Substitutions in a minibinder against a DUF3887 domain-containing protein

The starting design was an 80-residue minibinder that laid a three-stranded sheet against the strands of its target, a DUF3887 domain-containing protein from Deinococcus peraridilitoris, while its helices met the target's N-terminal region. All structures here were computed, and every gain, loss or tie in binding was likewise a prediction rather than a measurement.

Target sequence: MKFSLATRLLSSGLLRPGLLCACLLSGGQGLAQSPAPNPVRPAQSAPEATERVTRQGRSVVQQFYAVKIDSVWATFTPELRASLGSLAAFRAYREAGVREYGAETRVLSERLLEADGLRYYVRTAVFERHPGQAWSVIVGFDAKNRVAAFTILLAGELEEEEVRT

Starting design: MSEKEEFLALLRRHGITMREIREEARDMSEEEVEELWKSILRAVGFPFKVKAFRLDEDTFLLIFSKDGDPFFMLFDRGAQ

Here is the predicted structure of the unmutated complex.
Amino acid sequence: MKFSLATRLLSSGLLRPGLLCACLLSGGQGLAQSPAPNPVRPAQSAPEATERVTRQGRSVVQQFYAVKIDSVWATFTPELRASLGSLAAFRAYREAGVREYGAETRVLSERLLEADGLRYYVRTAVFERHPGQAWSVIVGFDAKNRVAAFTILLAGELEEEEVRT
Amino acid sequence: MSEKEEFLALLRRHGITMREIREEARDMSEEEVEELWKSILRAVGFPFKVKAFRLDEDTFLLIFSKDGDPFFMLFDRGAQ
Repeated sequence: MKFSLATRLLSSGLLRPGLLCACLLSGGQGLAQSPAPNPVRPAQSAPEATERVTRQGRSVVQQFYAVKIDSVWATFTPELRASLGSLAAFRAYREAGVREYGAETRVLSERLLEADGLRYYVRTAVFERHPGQAWSVIVGFDAKNRVAAFTILLAGELEEEEVRT
Repeated sequence: MSEKEEFLALLRRHGITMREIREEARDMSEEEVEELWKSILRAVGFPFKVKAFRLDEDTFLLIFSKDGDPFFMLFDRGAQ
């Protein structure tokens, strides 16, 4: 006998009864927390901050594309640098990307996202040597506008996913 | 082992498959997908936060983070 994932989560006591309510309220929360039509605010407006993060994200990506690796590396937090290993490793990563994928030929979308104190610029694009694939370049900025996250994902890629075990 | 690999291993240990997650997410909104993944994290005891952002009809960017150390998954609920 098989039960749905939701039923199994509820039965284990790990899925709160409020998940269903929270999902409905989350839809309402999204509405309540969505940038409303910008009411007059005394501080810098969300559209201006949005434009700044977009410009910063584009700048990081364009410098990365131009192999200005020292400049990109200088914007990274120490934690991100540690996770990438070294400047030499990061440069090798970009140089391999130039060889394997070539130049960006088309930008499909640009998104701004916020999660857990980081603001993300997400650029989804196509590269000349893989015209049937879309890739998402993700740049995360911390509160001090340093790059705290940098990664590139194949859009639709299911890493290590096998639906059968 | 990376945090992403650890998380995927936890899903397997708990008998939670991507097929089941895709089926459950079939008609969910972005907010509902986010809550589903939060419940999965609780179920497997993985101490990360998650945010979900819809990129298109069936594709979501999942951002998992703990103290500013994120990893990412693309979740395609229409995949086979």

On the sheet side, binder F53, L61, I63, F72 and L74 covered a largely nonpolar surface that included target L113, A115, Y120, I138 and L153. The backbone of binder R54 hydrogen bonded to target R111, and binder K49 and S65 engaged target D116. On the helical side, binder I16 and I21 rested on target L5, and binder E20 formed a salt bridge with target R8. This design served as the first lead.

Trial 1 changed S to A at position 39, in the binder's third helix, where the serine only grazed target L9 and L15. Predicted affinity was essentially unchanged, and the substitution was not kept. The alanine settled against target L15, and binder E24 gained a hydrogen bond to the backbone of target A6. The serine's hydroxyl had apparently contributed little.

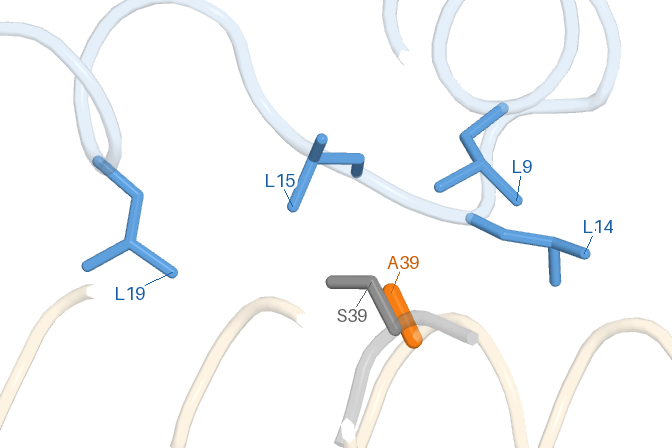
S to A at position 39 near target L9, L14, L15 and L19, with the old side chain in gray, the new one in orange and target residues in blue. Here and below, any dashes link polar atoms that lie close in one sampled model; some don't hold up in repeat predictions, and the text doesn't count them.

Trial 2 changed F to N at position 72, in the third strand, where the ring lay against target Y120, I138 and T151. The variant scored far below the current lead and was discarded. It could not be placed reliably on the target. A likely reason is that an amide on this mostly nonpolar patch would give up water without finding good hydrogen bonding partners.

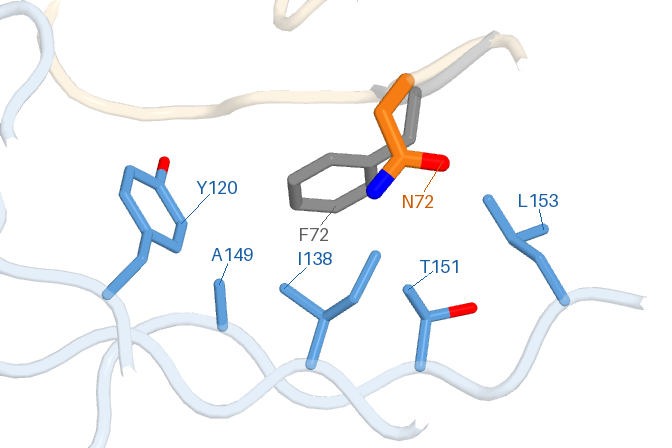
F to N at position 72, with the variant laid onto the earlier pose beside target Y120, I138, A149, T151 and L153.

Trial 3 replaced the same ring, F to V at position 72. This version scored about level with the current lead, which stayed in place. The pose shifted, and the valine touched only target T151. Binder P70 reached target A148, while binder R19 came close to the like charge of target K2. Taken with the asparagine, this suggested that nonpolar character mattered more here than an aromatic ring.

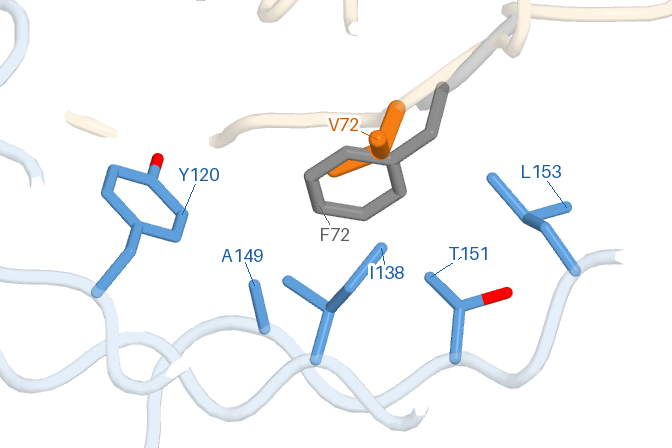
F to V at position 72, with target Y120, I138, A149, T151 and L153.

Trial 4 changed D to L at position 56, a first-strand residue that had no lasting contact with the target. The substitution was predicted to strengthen binding greatly, and the variant became the current lead. The leucine packed against target L108 and T124, and the pose shifted. Neighboring binder L55 now made a backbone hydrogen bond to target S109 and touched target V122, and binder E30 formed a salt bridge with target R111. Trading a carboxylate for a hydrophobic side chain probably anchored this end of the strand and let it pair further along the target's sheet.

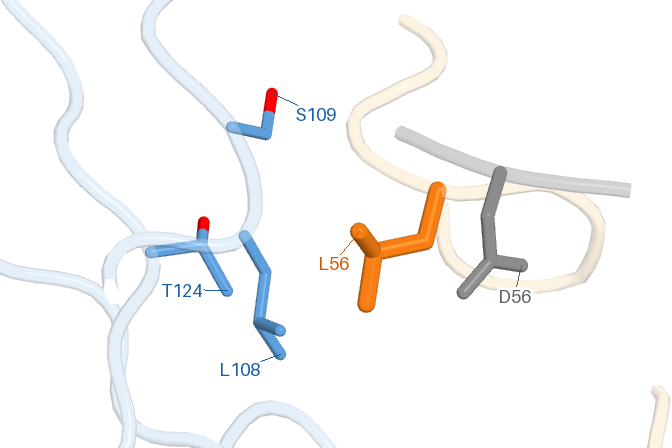
D to L at position 56, with target L108, S109 and T124.

Trial 5 changed R to P at position 54, the first-strand residue whose backbone hydrogen bonded to target R111. Predicted affinity was lower, so the arginine stayed. The proline only brushed target R111, and the salt bridge from binder E30 disappeared too. Proline has no backbone NH and restricts the chain's geometry, either of which could have disturbed the pairing between strands.

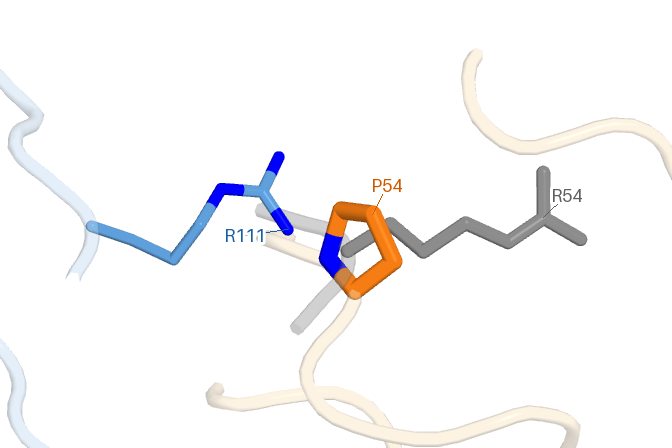
R to P at position 54, with target R111.

Trial 6 changed E to I at position 24, in the second helix, where the glutamate leaned on target A6. The variant tied with the current lead and was not carried forward. The isoleucine touched both target L5 and A6, and binder H14 gained a backbone hydrogen bond to target R8, but binder I21 came off target L5. One nonpolar contact seems to have taken the place of another.

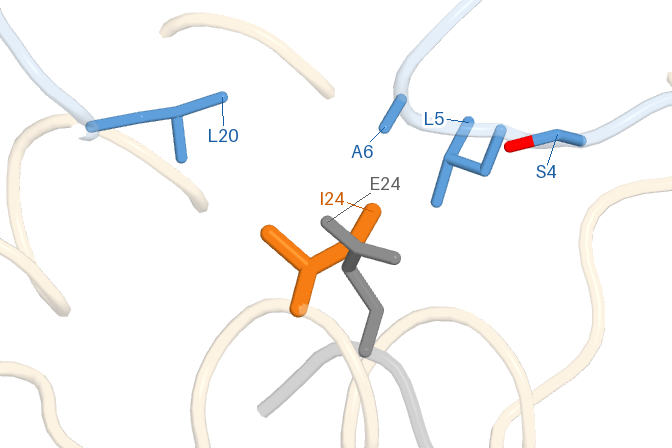
E to I at position 24, with target S4, L5, A6 and L20.

Trial 7 combined F to Y at position 53 with I to L at position 63. In the first strand the phenylalanine had touched target L113, and in the second the isoleucine had touched target A115 and Y120. Together they scored far below the current lead, and both were dropped. The tyrosine kept target L113 and hydrogen bonded to the backbone of target E114, while the leucine met target L113, A115 and Y120. Binder H14 again bonded to target R8. However, binder K51, S65 and F72 lost their packing against target A115, D116 and T151, respectively. The pair may have unsettled a closely fitted surface, though neither substitution could be blamed alone.

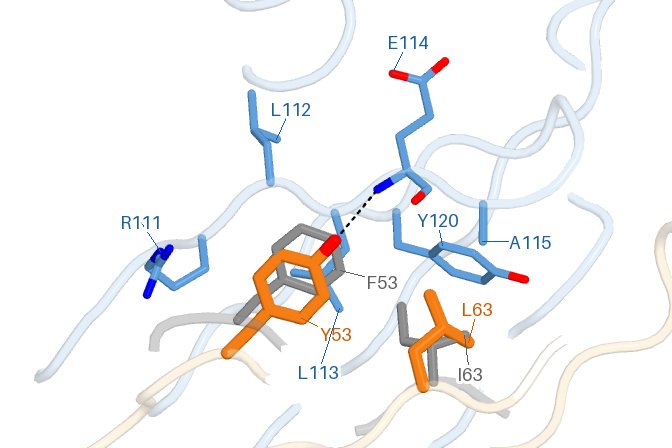
F to Y at position 53 and I to L at position 63, with target R111, L113, E114, A115 and Y120.

Trial 8 changed P to R at position 70, in the third strand, where the proline made only glancing contact with target L118 and Y120. Predicted affinity was higher, and R70 joined L56 in the current lead. The arginine lay against target L118, plausibly using the nonpolar stem of its side chain. Yet the hydrogen bonds from binder R42 to the backbone of target L14 and from binder S65 to target D116 were lost, as was the contact of binder F72 with target I138. The contacts therefore did not fully explain the gain.

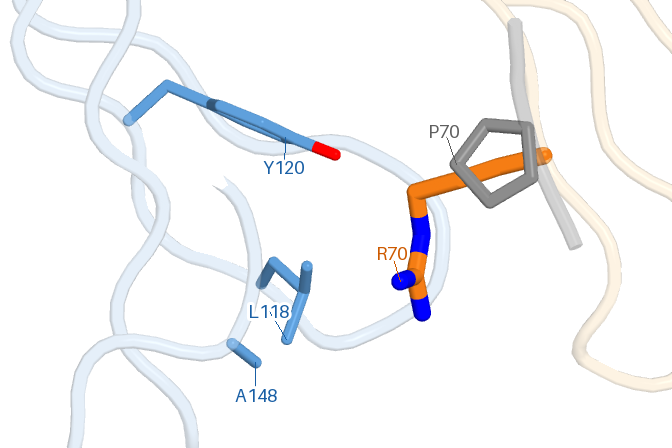
P to R at position 70, with target L118, Y120 and A148.

Trial 9 paired I to F at position 63 with L to Q at position 74. The isoleucine had sat on target A115 and Y120, and the third-strand leucine on target L153, L154 and A155. The pair was predicted to weaken binding severely and was set aside. No dependable pose emerged. Extra bulk in the middle of the sheet, a polar amide on a hydrophobic patch, or both could have been responsible.

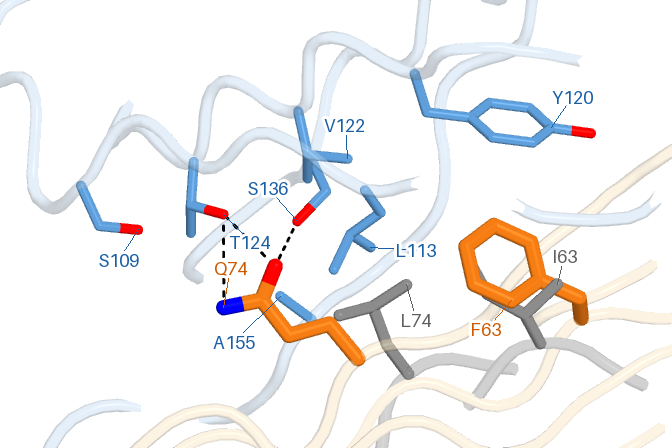
I to F at position 63 and L to Q at position 74, with target residues including L113, Y120, V122, S136 and A155.

Trial 10 changed L to G at position 56, removing the side chain that rested on target L108 and T124. The result scored far below the current lead, so the leucine remained. Glycine held no lasting contact, and the pose shifted. Binder L55 lost its hold on target S109 and V122, and binder I63 left target A115, although binder S65 regained its hydrogen bond to target D116. With both aspartate and glycine faring much worse than leucine, hydrophobic packing was the likeliest source of the benefit here, beyond simply removing a charge.

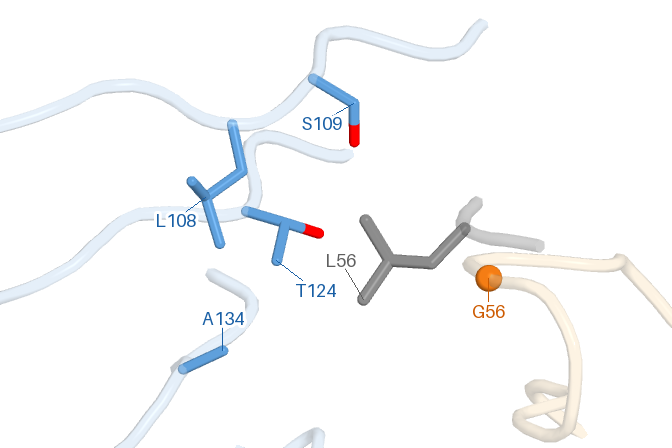
L to G at position 56, with target L108, S109, T124 and A134.

Trial 11 made two substitutions, E to Y at position 24 and K to R at position 51. In the current lead the glutamate touched target L5, and the first-strand lysine touched target A115. The variant scored above that design and replaced it, carrying both substitutions forward. The tyrosine covered target L5 and A6, while the arginine kept target A115 and added a hydrogen bond to the backbone of target E114. Binder F53 reached target R111, binder S65 bonded to target D116 again, and binder F72 returned to target I138. The broad ring or the guanidinium's hydrogen bond might have helped, but neither was tested alone. Isoleucine at position 24 had reached the same target residues without a gain.

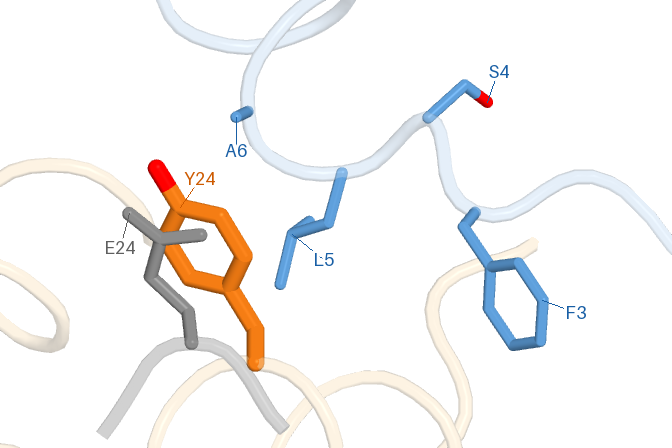
E to Y at position 24, with target F3, S4, L5 and A6.

Trial 12 changed F to V at position 53, where the ring now spanned target R111, L113 and A115. Predicted affinity held about steady, and the phenylalanine was retained. The valine kept target R111 and L113 in a shifted pose. Binder L61, I63 and G68 picked up contacts with target V122, L113 and D116, respectively, while binder T59, S65 and F72 each gave up an interaction. The sheet appeared able to resettle around a smaller nonpolar residue.

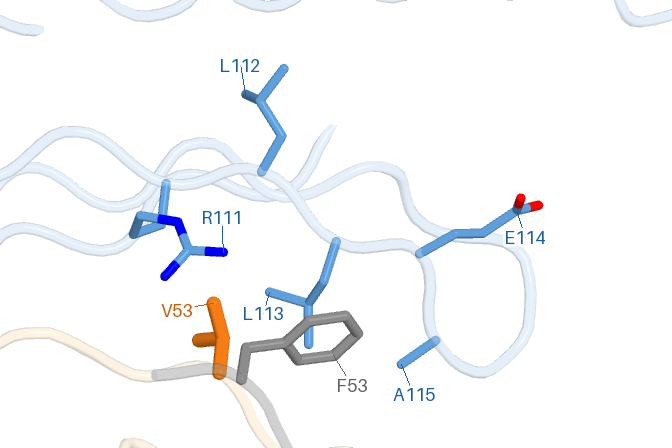
F to V at position 53, with target R111, L112, L113, E114 and A115.

Trial 13 combined A to G at position 43 with L to A at position 74. The alanine, in the third helix, had skimmed target L9 and L14, and the leucine had covered target L153, L154 and A155. The variant scored on a par with the current lead and was not adopted. The glycine had no stable contact, and the new alanine kept only target A155. Binder D76 engaged target G156 and the backbone of target E157, and binder L61 reached target V122, perhaps offsetting losses at binder F53 and T59. In this combination, at least, a large side chain at position 74 was dispensable.

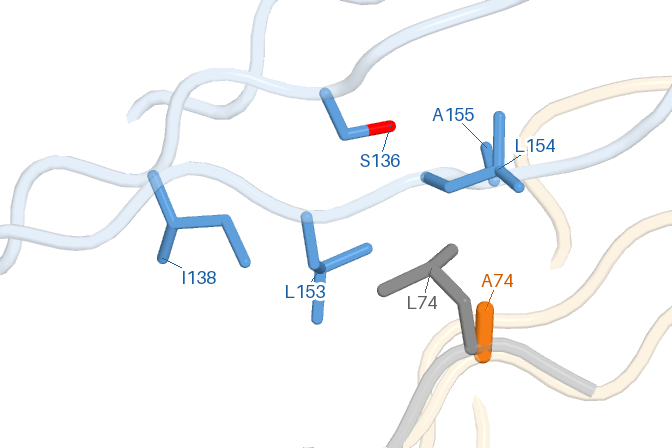
L to A at position 74, with target S136, I138, L153, L154 and A155.

Trial 14 joined E to F at position 30 with I to F at position 63. The glutamate, in the third helix, had formed the salt bridge with target R111, and the isoleucine had rested on target Y120. Predicted affinity was much lower, and neither substitution was kept. In a shifted pose, binder F30 found no lasting partner and binder F63 lay against target A115 and D116. Binder R51 lost its hydrogen bond to target E114, and binder F53 left target R111 and A115. Crowding at position 63 would fit this and trial 9, but the missing salt bridge could also account for the drop.

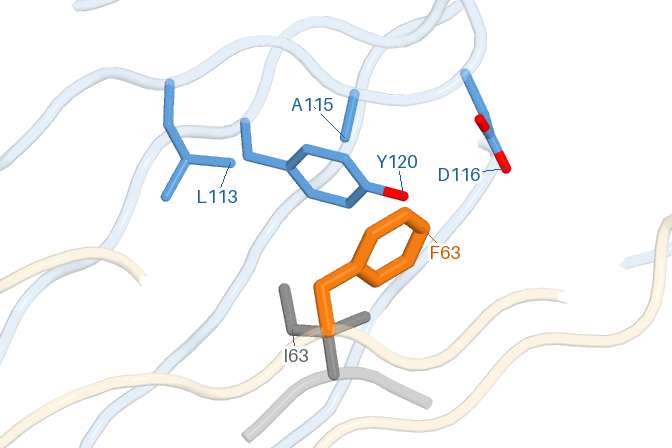
I to F at position 63, with target L113, A115, D116 and Y120.

Trial 15 changed E to P at position 20, the second-helix residue that formed a salt bridge with target R8. The substitution was predicted to weaken binding sharply and was rejected. The binder took up a different pose, in which the proline had no consistent target contact. Proline removed the charge and probably strained the helix as well, so the loss could not be assigned to the salt bridge alone.

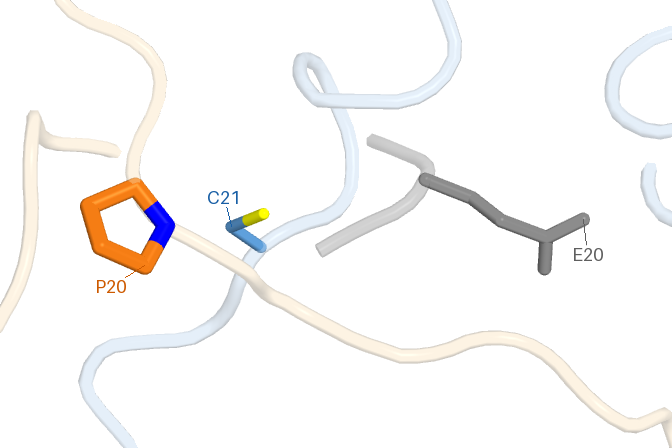
E to P at position 20, with the old binder laid onto the new pose near target C21.

The best design overall was the lead from trial 11, carrying E to Y at position 24, K to R at position 51, D to L at position 56 and P to R at position 70. It scored far above the starting design, and its interface was predicted with confidence.

Final design: MSEKEEFLALLRRHGITMREIREYARDMSEEEVEELWKSILRAVGFPFKVRAFRLLEDTFLLIFSKDGDRFFMLFDRGAQ

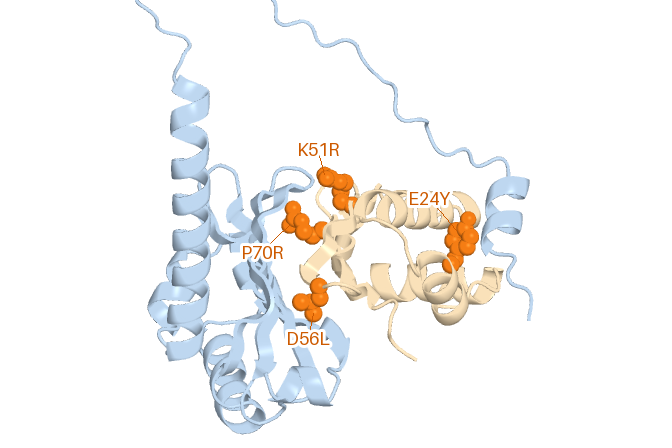
The whole final complex, with the target in pale blue, the binder in pale orange and side chains that differ from the start as orange spheres.

The predictions favored, above all, a hydrophobic side chain such as leucine at binder position 56, against target L108 and T124, next to backbone hydrogen bonds from binder positions 54 and 55 to target R111 and S109. They favored a nonpolar sheet face over target L113, Y120, I138 and L153. Phenylalanine or valine served at binder positions 53 and 72, and leucine or, in one combination, alanine at 74. Isoleucine was the safest choice at binder position 63, since every variant that replaced it fared far worse, though always with a second substitution present. Around this core, the predictions favored binder R70 against target L118, and binder Y24 together with R51, near target L5 and E114 respectively. The glutamates at binder positions 20 and 30, facing target R8 and R111, looked worth keeping. The choices to avoid were proline at binder positions 20 and 54, aspartate or glycine at 56, and asparagine at 72.